User: The target is a ribosomal RNA adenine dimethylase from Gammaproteobacteria, possibly just one domain of it, and the starting design is a 66-residue minibinder. How does it sit?

Target: MNAKFKFNDSLNLIKSFKTSGTITPSSKSLIKTLLAPIDFKSASCIIELGPGTGCVTRSLLERMSADCVLICFEVNEDFIEQLTALQDSRLRVVNACASSIRTILDELSIEDVDHIVSSLPLALIEDQVVKNILESVRSNLCEGGRFLQYQYSLNNYAELKPIFKAVKLDFTFRNMPPAFVYECIK

Starting design: MKKIYQSKNFYLEVFEEDGYFVLKTRPIGEKEFFIQVLNKKKIDEEELEDVLERGYQEEIEFVLEN

The predicted pose of the binder on its target:
């Protein structure tokens, strides 16, 4: 039974990995694990990459101090519209690729950021584009800052390990499907 | 590697197949398994077991509190 495994089953699982982006008990568990390393009392600037409909975004805003700025990088016009509709003065939604972090931070007179949280499907993004994104992420984090990413595979785990001082991997059982959470420390 | 992690909420089985670790997960009450295939070049057995054990302990703590 358990010894018989087919790649067709893996392809069906990949096709069923499409998440709605809605907040559910399992989505809440993933978000809790993803954001656990953040000290919201001390964080002053956070970047979110690929926020989509804003499930993680809303959790960040609920926990951030009044003085913290959240900068969201999103290229999908419909998602940008939804995020802007949140009407939170701490939130800046930027229509730019995640590789453009330095340019945006310079325009805002911000030198570096405390944390970068990502919902980007890195496993589905071209290798060179992922490399550019990770380079941009690392260079713009403050010392001791964290890159927080979740994935349903380990596609980028080995790639992340030499880039950061430390990479901690967690696994969330109460998510559909179960997810790996990366805490990458600069 | 072959191991089973089970609670009243979840069943997870991990085993090896050639160059891969295979995770079969099913929420209790569901019929279908979710399959995640992990390349052994990306993670070794000791590290994967540690990660799964820590996630399992969080599930057990959740069960005890609820």
């Amino acid at each position: 039974m358990n010894a018989k495994f087919k790649f067709n089953d893996s392809l069906n699982l990949i096709k069923s990995f499409k998440t709605s982006g809605t907040i559910t008990p399992s989505s809440k568990s993933l978000i809790k694990t993803l954001l656990a390393p953040i000290d919201f009392k001390s964080a002053s600037c956070i970047i979110e990459l690929g926020p989509g409909t804003g499930c993680v975004t809303r959790s960040l805003l609920e926990r951030m101090s009044a003085d913290c700025v959240l900068i969201c990088f999103e290229v999908n016009e419909d998602f940008i519209e939804q995020l802007t509709a949140l009407q939170d003065s701490r939130l800046r939604v930027v229509n730019a690729c995640a590789s453009s972090i330095r340019t945006i931070l310079d325009e805002l007179s911000i030198e570096d950021v405390d944390h970068i949280v990502s919902s980007l499907p890195l496993a589905l993004i071209e290798d060179q584009v992922v490399k550019n994104i990770l380079e941009s992420v690392r260079s713009n984090l403050c010392e001791g800052g964290r890159f927080l990413q979740y994935q349903y595979s380990l596609n980028n785990y080995a790639e992340l390990k030499p880039i950061f001082k430390a990479v901690k991997l967690d696994f969330t059982f109460r998510n559909m499907p179960p997810a790996f959470v990366y805490e990458c420390i600069k | 590697m072959k191991k089973i992690y089970q609670s009243k909420n979840f069943y997870l089985e991990v085993f090896e197949e050639d160059g891969y670790f295979v995770l079969k997960t099913r929420p209790i009450g569901e019929k279908e398994f979710f399959i995640q295939v992990l390349n052994k070049k990306k993670i070794d057995e000791e590290e994967l077991e540690d990660v799964l054990e820590r996630g399992y302990q969080e599930e057990i703590e959740f069960v005890l509190e609820n």

Advisor: Every structure and effect here is computed, and none rests on a binding measurement. The binder lays its sheet and helix over the target's stretch from Leu169 to Phe180. It also reaches the target's Tyr152 to Lys161 region and the helix bearing Phe5 and Leu13.

User: What happens with valine in place of the binder's Ile35 and asparagine in place of Leu38?

Advisor: Predicted affinity falls sharply. In the parent, the best design so far, Ile35 only grazes the target's Leu13, while Leu38 rests against its Leu154 and Phe180. The mutant cannot be placed reliably. Polar asparagine may suit that oily patch poorly, but the two changes cannot be separated.

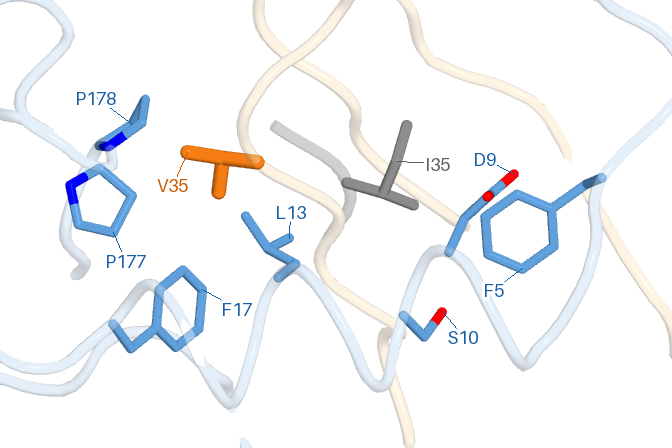
Valine in place of Ile35, overlaid on the parent's pose near target Leu13, Phe17 and Pro177, with the old side chain gray, the new one orange and target residues blue. These views use one predicted model apiece and draw its polar contacts as dashes; the description keeps to bonds found in a majority of the models.

User: And leucine in place of Thr25?

Advisor: This is expected to be a much weaker binder. Thr25, on the third strand, lies against the target's Pro178, and with leucine no dependable pose emerges. There may be too little room for a longer side chain.

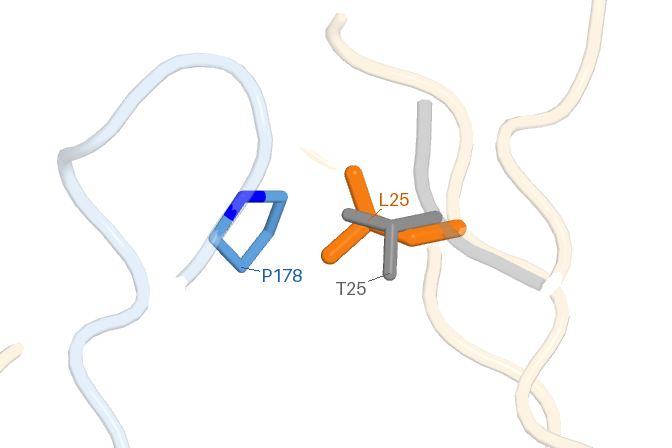
Leucine in place of Thr25, with target Pro178.

User: What about glutamine in place of Val51?

Advisor: The change is predicted to be very harmful. From the binder's helix, Val51 presses on the target's Leu169, Asp170 and Phe171. The mutant's placement is uncertain, perhaps because a longer, polar side chain fits badly on this largely hydrophobic strand.

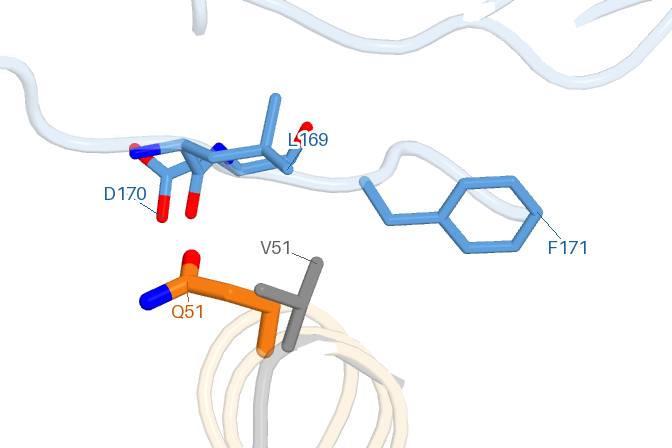
Glutamine in place of Val51, overlaid on the parent's pose with target Leu169, Asp170 and Phe171.

User: How does alanine in place of Glu17 fare?

Advisor: Predicted affinity falls. Glu17, on the second strand, only brushes the target's Ala3, and alanine makes no lasting contact. So small a difference does not explain the result.

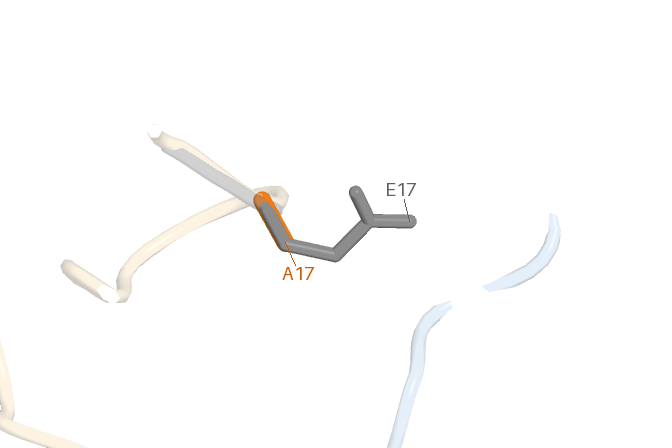
Alanine in place of Glu17, with the parent overlaid on the new pose and no target residue near enough to draw.

User: What does tyrosine in place of Phe10 do?

Advisor: It is predicted to be helpful, and this mutant becomes the parent. On the second strand, Phe10 touches the target's Phe173 and Arg174. Tyrosine touches Arg174 and Met176 instead, while the binder's Val37 leaves the target's Phe5. A ring with a polar tip may suit this partly charged loop.

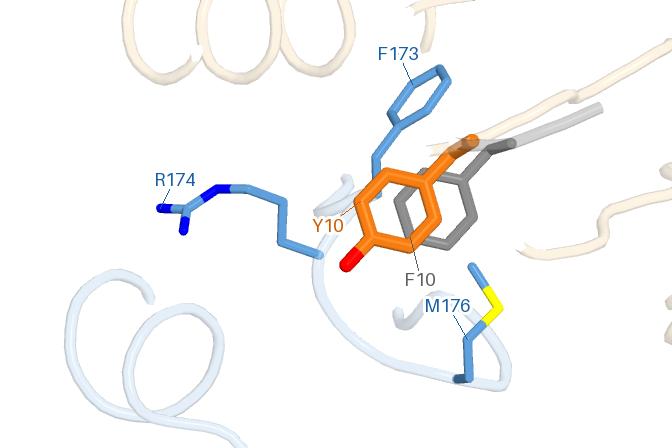
Tyrosine in place of Phe10, with target Phe173, Arg174 and Met176.

User: And methionine in place of Glu47?

Advisor: The mutant is expected to be a weaker binder. Glu47, in the helix, both leans on and hydrogen-bonds to the target's Tyr157. Methionine keeps the packing and reaches the target's Leu169, but forfeits the hydrogen bond, and the binder's Ile43 loses Tyr157. The extra hydrophobic contact apparently cannot compensate.

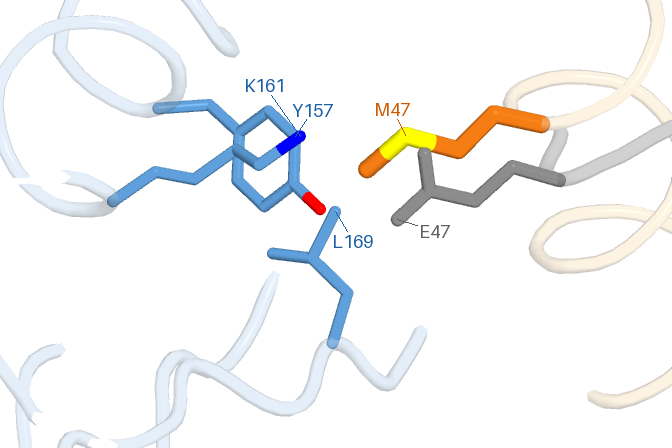
Methionine in place of Glu47, with target Tyr157, Lys161 and Leu169.

User: What about glutamate in place of Asn9 with tyrosine in place of Phe62?

Advisor: Predicted affinity rises, and both changes carry forward. Asn9, in a loop, has no steady partner, whereas glutamate forms a salt bridge with the target's Arg174. Tyr62 lies against that arginine just as phenylalanine does. The binder's Thr25 gains the target's Met176, while Ile43 loses Tyr157. The charge pairing is a plausible cause, though neither change is tested alone.

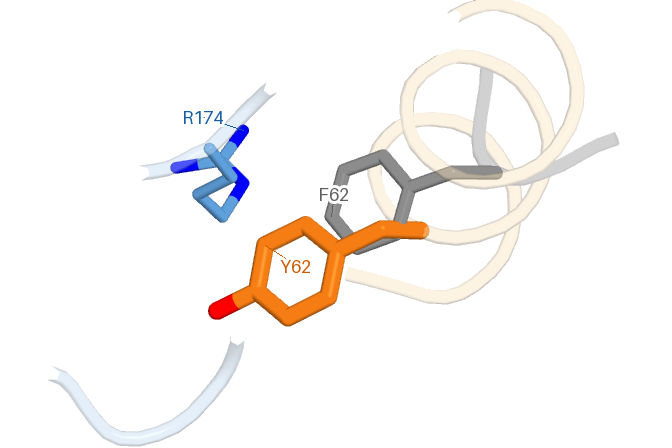
Tyrosine in place of Phe62, with target Arg174.

User: How about phenylalanine in place of Ile43?

Advisor: This is expected to be a stronger binder, and it takes over as the parent. At this loop position isoleucine now touches only the target's Leu154, while the larger ring spans Leu154 and Tyr157, which probably explains the gain. The binder's Glu47 also picks up a salt bridge to the target's Lys161, although Leu38 leaves Leu154 and Lys42 loses a hydrogen bond to the backbone of Asn155.

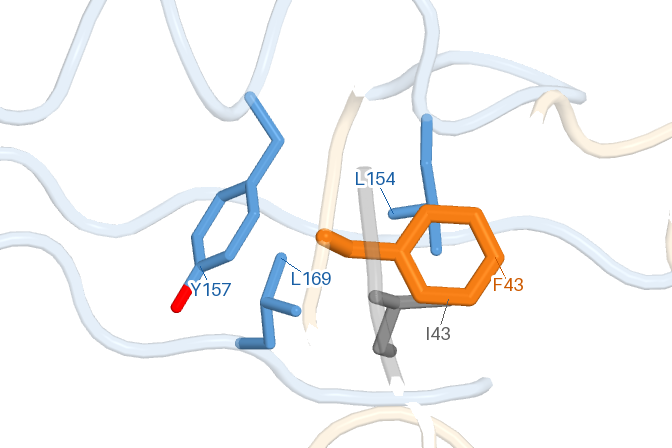
Phenylalanine in place of Ile43, with target Leu154, Tyr157 and Leu169.

User: And glutamine in place of Lys42?

Advisor: The change is predicted to be harmless but no help, so the parent keeps lysine. This loop residue touches the target's Asn155 and makes a backbone-to-backbone hydrogen bond with Ala158. Glutamine touches Leu154 and Asn155 and hydrogen-bonds to the backbone of Asn155, Tyr157 and Ala158. Those bonds may merely replace ones made with water.

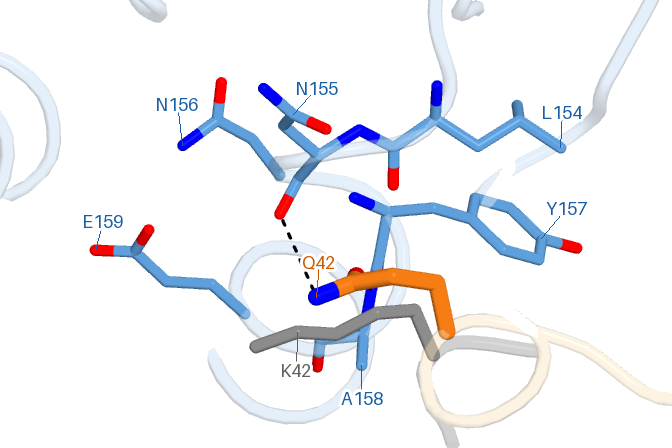
Glutamine in place of Lys42, with target Leu154 through Glu159.

User: What happens with tyrosine in place of Leu48?

Advisor: Predicted affinity falls steeply. Leu48, in the helix, meets the target's Phe180, and the mutant has no trustworthy pose. A bulky ring with a hydroxyl may not fit there.

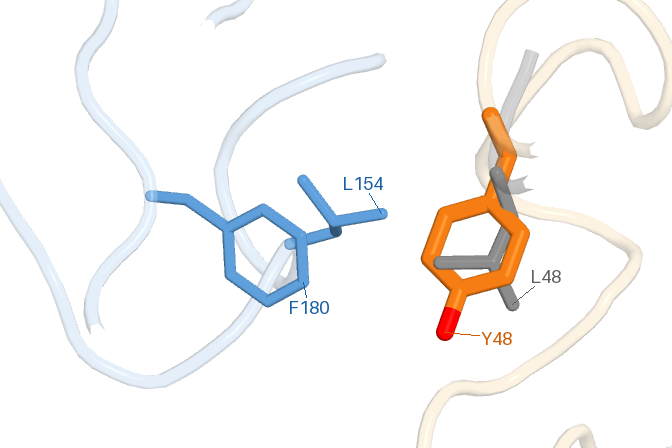
Tyrosine in place of Leu48, with target Leu154 and Phe180.

User: What about alanine in place of Leu38 and isoleucine in place of Glu47?

Advisor: Together they are predicted to be very harmful. Leu38 contacts the target's Ser153 and Phe180, but alanine touches only Leu154. Isoleucine stays against the target's Tyr157 without the hydrogen bond or the salt bridge to Lys161. The binder's Phe43 gains Leu169, yet its Leu23 and Leu48 lose Phe180, and its Lys42 loses Asn155. Both the uncovered Phe180 and the missing polar bonds could contribute.

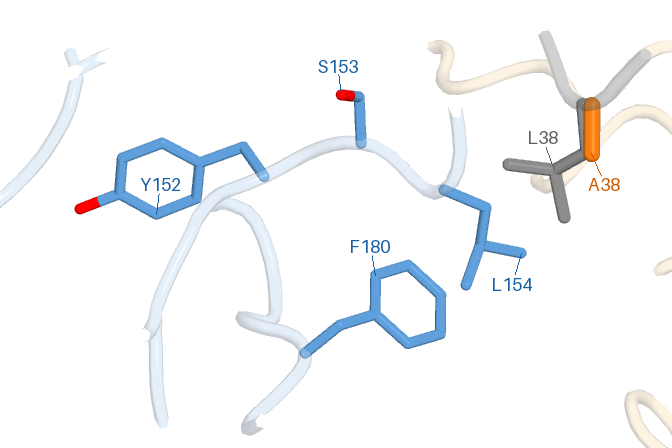
Alanine in place of Leu38, with target Tyr152, Ser153, Leu154 and Phe180.

User: And methionine in place of Leu52 with leucine in place of Val63?

Advisor: A weaker binder is expected. Either residue at helix position 52 rests on the target's Phe171, and either at 63 only skims Arg174. The binder's Leu12 gains the target's Pro178, but Leu23 and Val51 come away from Phe180. That loosening may be the cost, though it cannot be assigned to either change.

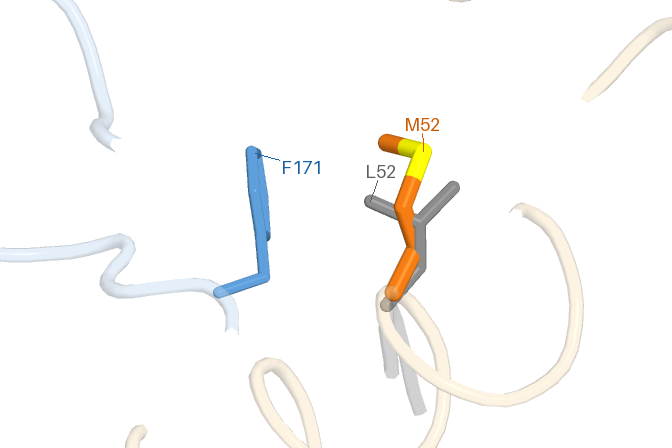
Methionine in place of Leu52, with target Phe171.

User: How do glutamine in place of Glu9 and asparagine in place of Glu32 fare?

Advisor: Predicted affinity falls. The salt bridge from Glu9 to the target's Arg174 becomes a neutral hydrogen bond, and the binder's Tyr10 loses the Phe173 contact it has in the current parent. Loop position 32 has no steady partner either way. This fits a preference for negative charge at 9, without isolating it.

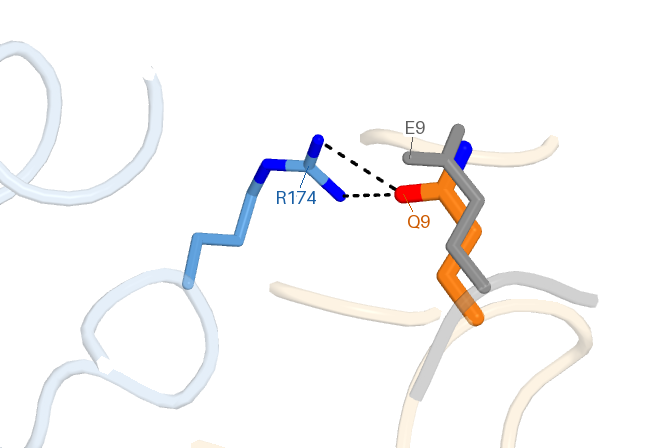
Glutamine in place of Glu9, with target Arg174.

User: What about leucine in place of Pro27 and methionine in place of Phe43?

Advisor: The pair is predicted to be harmful. Leucine keeps proline's contact with the target's Met176, and methionine keeps Leu154 and Tyr157 while adding Leu169. The pose shifts: the binder's Gln36, Leu38 and Lys42 gain contacts, but Glu47 loses its salt bridge to the target's Lys161. Giving up the rigid proline or the aromatic ring could be responsible.

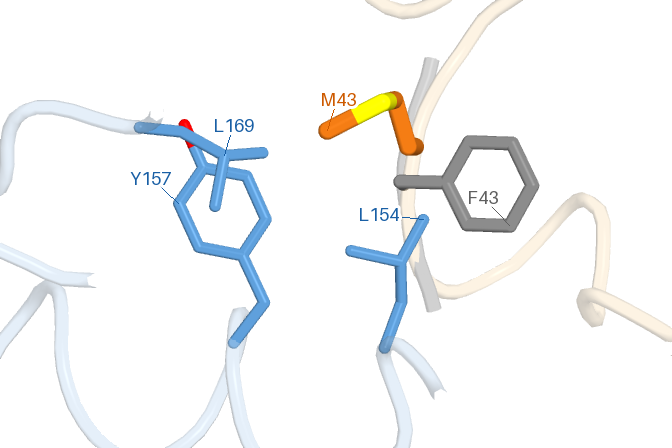
Methionine in place of Phe43, with target Leu154, Tyr157 and Leu169.

User: And alanine in place of Asn39?

Advisor: Predicted affinity falls a long way. Asn39, on the fourth strand, makes only glancing contact with the target's Asn155, and alanine has no steady partner. Elsewhere, the binder's Val37 loses Phe5, Glu47 loses Lys161 and Val51 loses Phe180. Asparagine may support the binder's local shape, since its own contact hardly explains this.

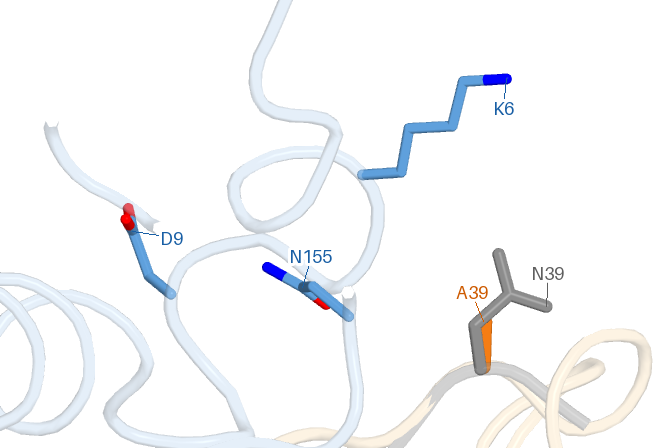
Alanine in place of Asn39, with target Lys6, Asp9 and Asn155.

User: Which design comes out best overall?

Advisor: The one carrying Glu9, Tyr10, Phe43 and Tyr62. It is expected to be a much stronger binder than the starting design, and its interface is modelled with confidence.

Final design: MKKIYQSKEYYLEVFEEDGYFVLKTRPIGEKEFFIQVLNKKKFDEEELEDVLERGYQEEIEYVLEN

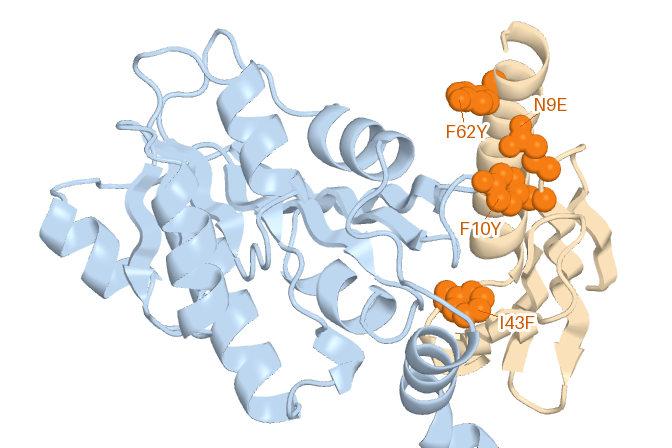
The whole final complex, with the target pale blue, the binder pale orange and side chains that differ from the start as orange spheres.

User: So what does this target want from a binder?

Advisor: The predictions favor a close-fitting hydrophobic core, with the binder's Leu23, Leu38, Leu48, Val51 and Leu52 covering the target's Phe171 and Phe180, and a small Thr25 against Pro178. Around the target's Arg174, they favor tyrosine at 10 and, as a pair, glutamate at 9 and tyrosine at 62. At the target's Tyr157, they favor phenylalanine at 43 and glutamate at 47, which also reaches Lys161. Position 42 accepts lysine or glutamine.

They disfavor extra bulk at 25 or 48, polar glutamine at 51, a hydrophobic residue at 47 and, from paired changes only, replacing Leu38. They also favor keeping the binder's Glu17 and Asn39, even though both hardly reach the target.